# Fitting a minibinder to a DinB-like domain

This site on a DinB-like domain-containing protein from Cytophagales poses a mixed chemical problem. Nonpolar side chains, which favor burial, lie close to lysines, arginines and glutamates, which need water or polar partners. A 64-residue minibinder has to accommodate both kinds. All structures and binding effects here are model predictions, not experimental findings.

Target sequence: MEETQTAQLFFQEEVPDLLKCLRADQKPLWGFMTPQHMVEHLIVIFKMSIGRINLPVVSKEEDFPRLKAYLMKDSPMRRSVPAPNGKNELQPLRSANLEEAKEKLLKEIEVFLAFMKDNPDRELNHPYGGPMKPSEWILFHRKHFKHHFIQFGLIPDYES

Starting binder: QSIEELKKKTTDELVNIYYDELYEDDFDGEAGEVLEERMKTMTEEEFADLVKKLIDIVKGQRLQ

The binder's helix 2 faces a largely charged surface that includes the target's Glu40, Lys47, Arg94 and Lys104. Its helix 4 faces the target's less polar Ile45, Met48, Leu55, Pro56 and Tyr128. Each trial makes one mutation in the reference, meaning the best design so far, and is compared with it.

## The two contact helices and their loops

Trial 1 makes V58I in helix 4, where the binder's valine rests against the target's Ile45 and Met48. The call for V58I is that predicted binding is flat. Isoleucine keeps Ile45 and trades Met48 for the target's Val44 and Leu55, plausibly an even exchange of nonpolar contacts.

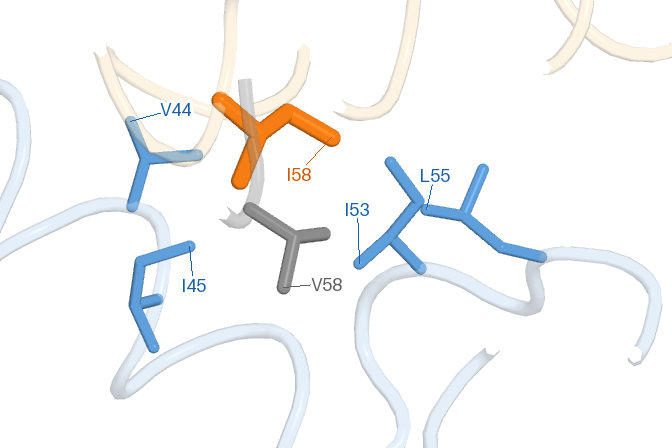
V58I, with the old binder laid onto the new pose, shows the old side chain in gray, the new one in orange and target Val44, Ile45, Ile53 and Leu55 in blue. These views use one predicted model apiece and draw its polar contacts as dashes; the description keeps to bonds found in a majority of the models.

Trial 2, Y23R, changes a helix 2 tyrosine that lies against the target's Glu40, Ile43, Arg94 and Lys104, with a hydrogen bond to Ser95 and a backbone hydrogen bond to Lys104. Once Y23R is introduced, the design is predicted to become a far weaker binder. It has no reliable pose, but losing the ring and adding positive charge near Arg94 and Lys104 are both likely costs.

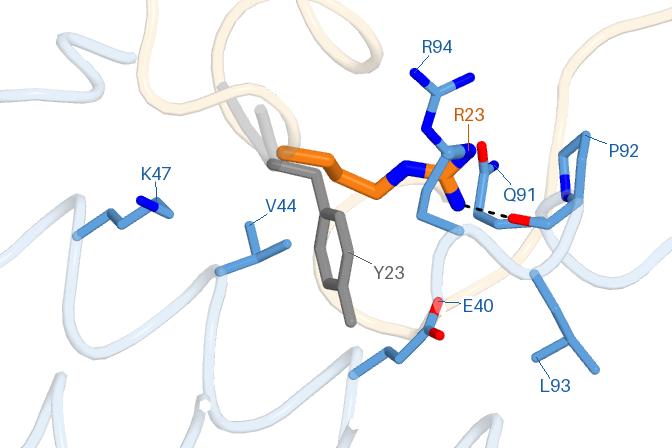
Y23R is shown with target residues including Glu40, Lys47 and Arg94.

Trial 3, F27Y, adds a hydroxyl to a binder loop residue that leans on the target's Arg52. In the model, F27Y appears to be neutral. Tyrosine keeps that contact and hydrogen-bonds to the target's Lys47, while the binder's Leu22 loses touch with Arg52, perhaps cancelling the gain.

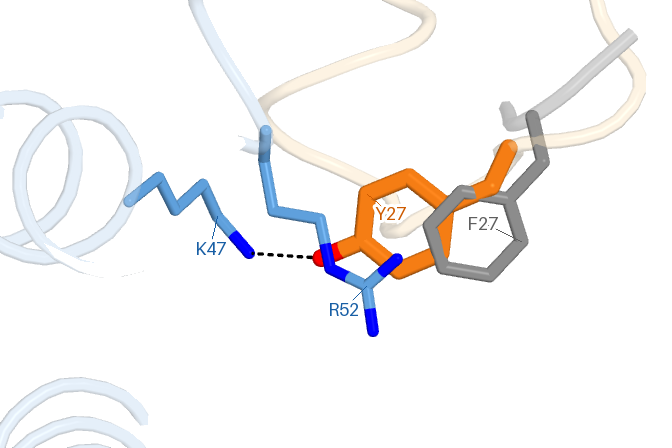
F27Y is shown with target Lys47 and Arg52.

Trial 4, Q64I, alters the binder's last residue, which only grazes the target's Glu89. The computed affinity with Q64I roughly equals that of the reference. Isoleucine reaches the target's Met33, but a contact at a presumably mobile chain end may be worth little.

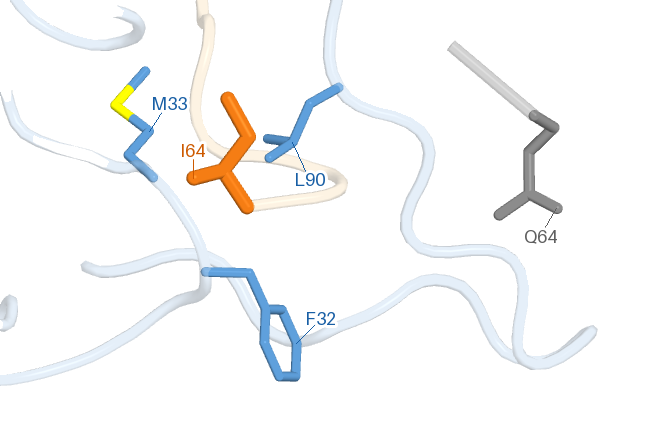
Q64I is shown near target Phe32, Met33 and Leu90, with the old binder laid onto the new pose.

## Helix 2 beside the target's Arg94

Trial 5, Y23F, removes the hydroxyl from the binder's Tyr23, the residue that sits against the target's Arg94 and hydrogen-bonds to Ser95. For this mutation, predicted binding is weakened relative to the reference. No dependable pose emerges. Phenylalanine costs less than arginine, which suggests that both the ring and its hydroxyl contribute.

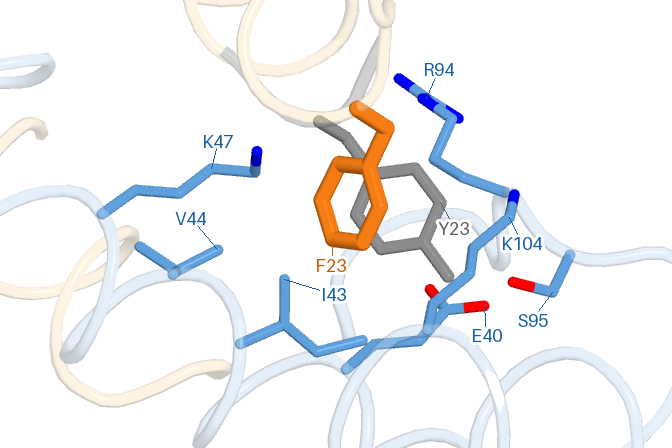
Y23F is shown with target residues including Ile43, Arg94, Ser95 and Lys104.

Trial 6, D20P, replaces a binder aspartate that forms a salt bridge with the target's Arg94. The D20P variant is expected to bind the target far worse. The model cannot place it with confidence. Beyond removing the charge, proline lacks the backbone NH that helical hydrogen bonding needs, so it may distort helix 2.

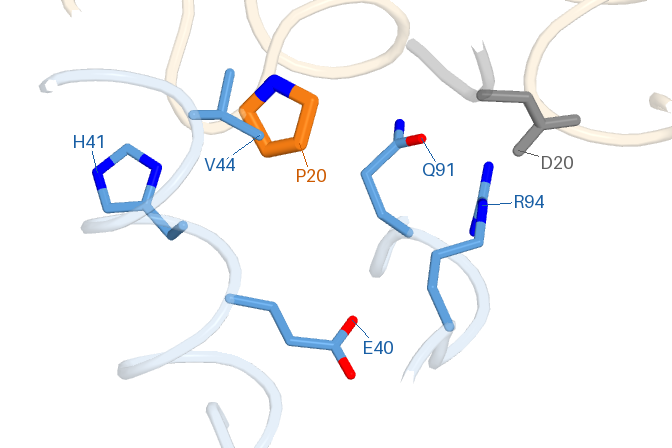
D20P is laid onto the earlier design's pose, near target Glu40, His41, Val44, Gln91 and Arg94.

## Helix 4, the tail and the Gln91–Arg94 patch

Trial 7, F47Y, changes a helix 4 phenylalanine with no lasting target contact. Here the prediction is that binding is up. Tyrosine lies against the target's Pro56 and hydrogen-bonds to the backbone of Val57, probably giving this helix an extra hold on the target loop. F47Y joins the reference.

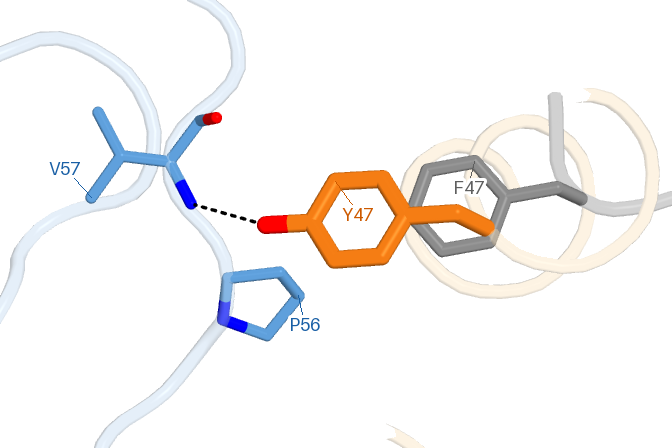
F47Y is shown with target Pro56 and Val57.

Trial 8, L63F, enlarges a leucine in the binder's tail that touches the target's Glu89, Leu90 and Gln91. With L63F in place, modelled binding becomes neither tighter nor weaker. Phenylalanine meets the target's Arg78 instead, so the tail seems to swap one resting place for a comparable one.

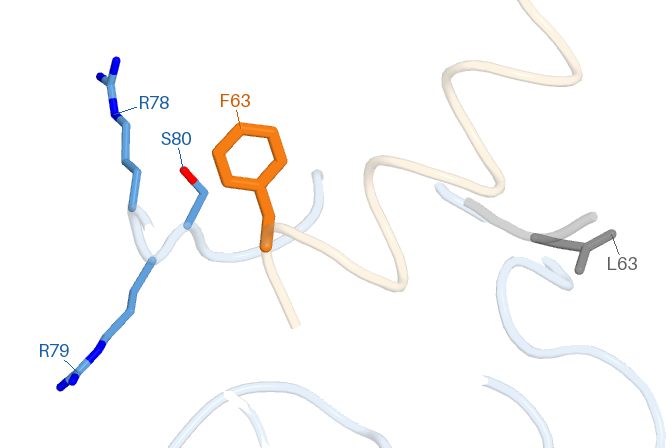
L63F is shown near target Arg78, Arg79 and Ser80, with the old binder laid onto the new pose.

Trial 9, D20K, reverses the charge of the binder aspartate paired with the target's Arg94. By the prediction, D20K appears to be neutral. Lysine still touches Arg94, though the salt bridge is gone, as is a backbone hydrogen bond between the binder's Val58 and the target's His41. The bridge therefore looks dispensable, which points to backbone disruption as proline's problem.

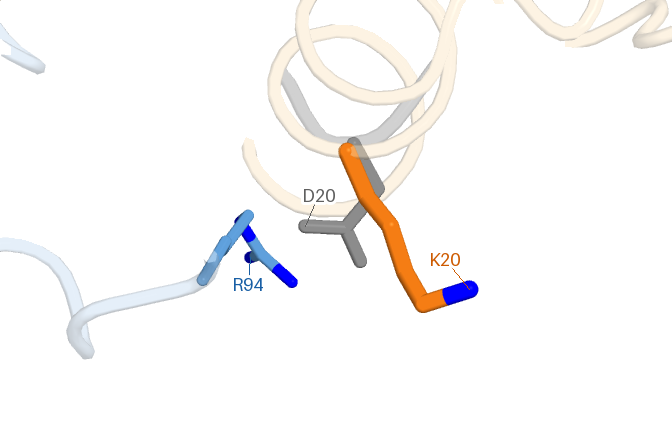
D20K is shown with target Arg94.

Trial 10, Y19R, replaces a helix 2 tyrosine nestled against the target's Val44, Gln91 and Arg94. The predicted affinity with Y19R trails that of the reference by a wide margin. The pose is uncertain, but a flexible cation is probably a poor substitute for a flat ring beside Arg94.

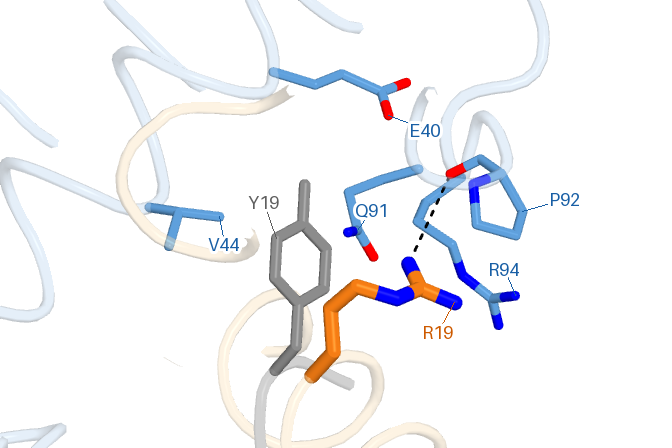
Y19R is shown with target residues including Val44, Gln91 and Arg94.

Trial 11, V51S, puts a small polar residue in helix 4, where valine contacts the target's Pro56 and Val58. The computed binding call is essentially unchanged from the reference. Serine keeps only Pro56, and the pose shifts: the binder's Leu35 meets the target's Ile53, while the binder's Val58 loses its backbone bond to His41. These changes may offset one another.

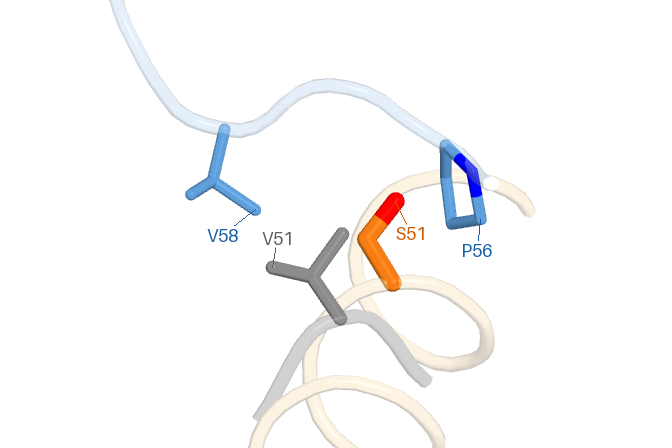
V51S is shown with target Pro56 and Val58.

Trial 12, I57N, changes a helix 4 isoleucine that, in the starting design, makes a backbone hydrogen bond with the target's His41. The I57N variant probably binds about equally well, according to the model. Asparagine touches and hydrogen-bonds to the target's Gln91 in a shifted pose. The binder's Asn16 bonds to the target's Arg94, and the binder's Tyr19 leaves Gln91 and Arg94 for Ile53, apparently an even trade overall.

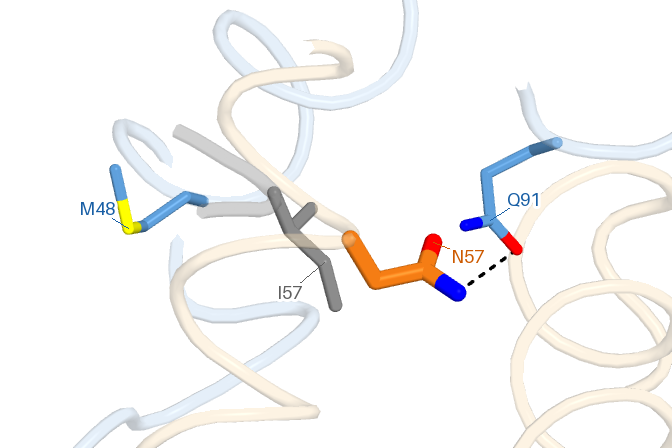
I57N is shown with target Met48 and Gln91.

## Around the target's Lys47 and Met48

Trial 13, D25E, lengthens a binder loop aspartate that forms salt bridges with the target's Lys47 and Lys104, close to the like-charged Glu108. The call for D25E is that predicted binding is down. Glutamate keeps Lys47 and stays near Glu108, while the binder's Glu24 takes over Lys104 and its Gln64 reaches the target's Met33. The shorter acid may fit these charges better, though the contacts do not clearly explain the loss.

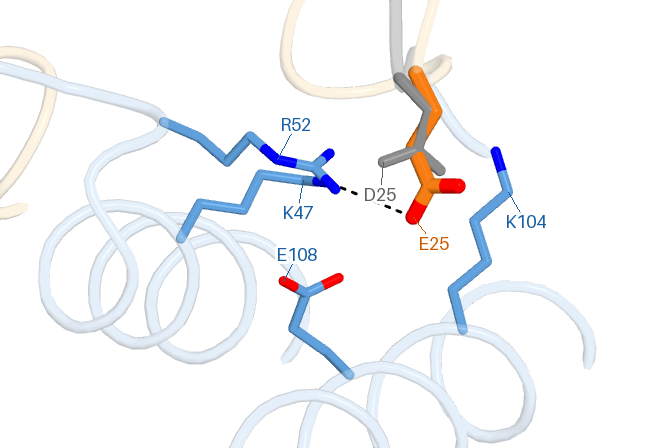
D25E is shown with target Lys47, Arg52, Lys104 and Glu108.

Trial 14, L22I, reshapes a helix 2 leucine that, in the reference, touches the target's Lys47 and Met48 and has a backbone hydrogen bond to Lys47. Once L22I is introduced, the design becomes a tighter binder in the model. Isoleucine keeps its Lys47 interactions and exchanges Met48 for the target's Ile53. Its branching may suit that surface, even though the binder's Tyr18 loses Ile53 and its Asp25 loses the Lys104 bridge. L22I is carried forward with F47Y.

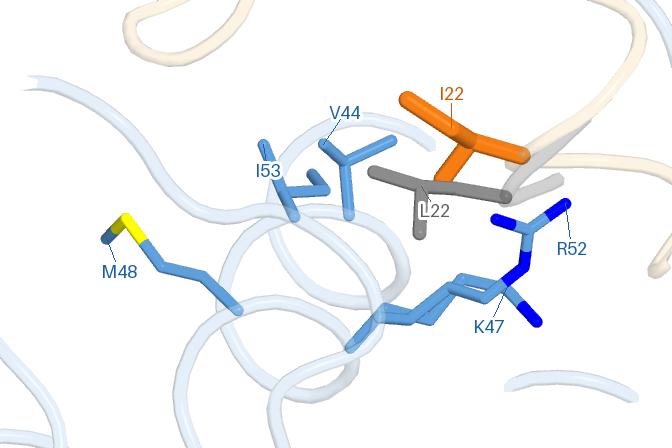
L22I is shown with target residues including Lys47, Met48 and Ile53.

Trial 15, D26Q, removes the charge from a binder loop residue that just brushes the target's Arg52. In the calculation, D26Q appears to be neutral. Glutamine finds no persistent partner, which suggests that this position matters little, although the binder's Tyr18 regains the target's Ile53.

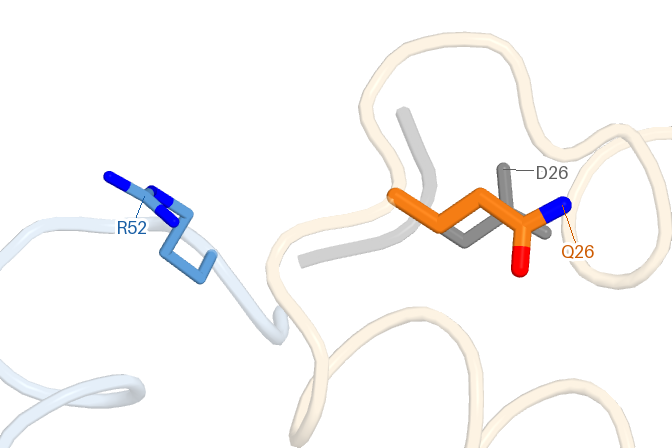
D26Q is shown with target Arg52.

Trial 16, K59F, replaces a helix 4 lysine that lies against the target's Tyr128. The predicted affinity conferred by K59F exceeds that of the reference. Phenylalanine settles among the target's Ile45, Met48, Leu55, His126, Pro127 and Phe140, a mostly nonpolar pocket that likely suits a ring better than a charge. Elsewhere in the binder, Val58 gives up Ile45 and Met48, Asp25 recovers its Lys104 bridge, and Gln61 meets the target's His41. K59F is kept.

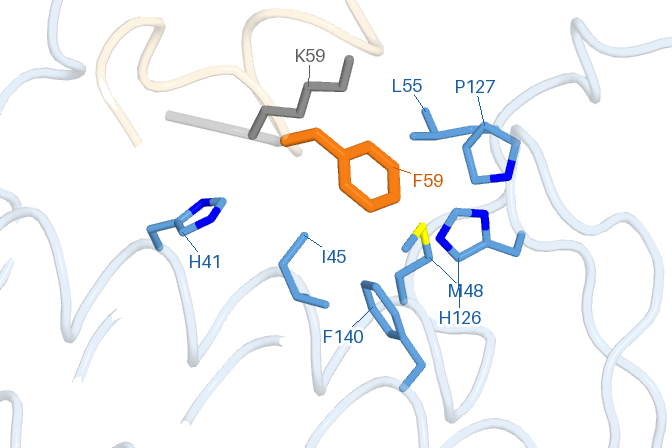
K59F is shown with target residues including Ile45, Met48, Leu55, His126, Pro127 and Phe140.

## The whole interface

The best design in the series is F47Y/L22I/K59F. It is predicted to bind far better than the start, and its interface is modelled with confidence.

Final binder: QSIEELKKKTTDELVNIYYDEIYEDDFDGEAGEVLEERMKTMTEEEYADLVKKLIDIVFGQRLQ

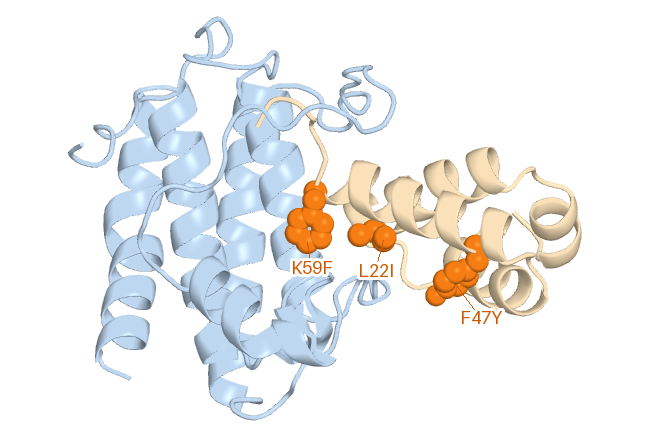
The final complex shows the target in pale blue and the binder in pale orange, with the F47Y/L22I/K59F side chains as orange spheres.

On the binder's helix 2, the predictions favor Tyr19 and Tyr23 against the surface around the target's Arg94, with the Tyr23 hydroxyl retained. They prefer isoleucine to leucine at binder position 22, and aspartate to glutamate at position 25, beside the target's Lys47 and Lys104. On helix 4, they favor phenylalanine at position 59 for the nonpolar pocket. They also favor tyrosine at position 47, although its contacts with the target loop are not among those of the final interface.

The changes to avoid are arginine at binder positions 19 and 23, and proline at position 20. The other substitutions tried, at positions 20, 26, 27, 51, 57, 58, 63 and 64, leave predicted binding about level, so a new contact is best judged together with what the rest of the binder gives up.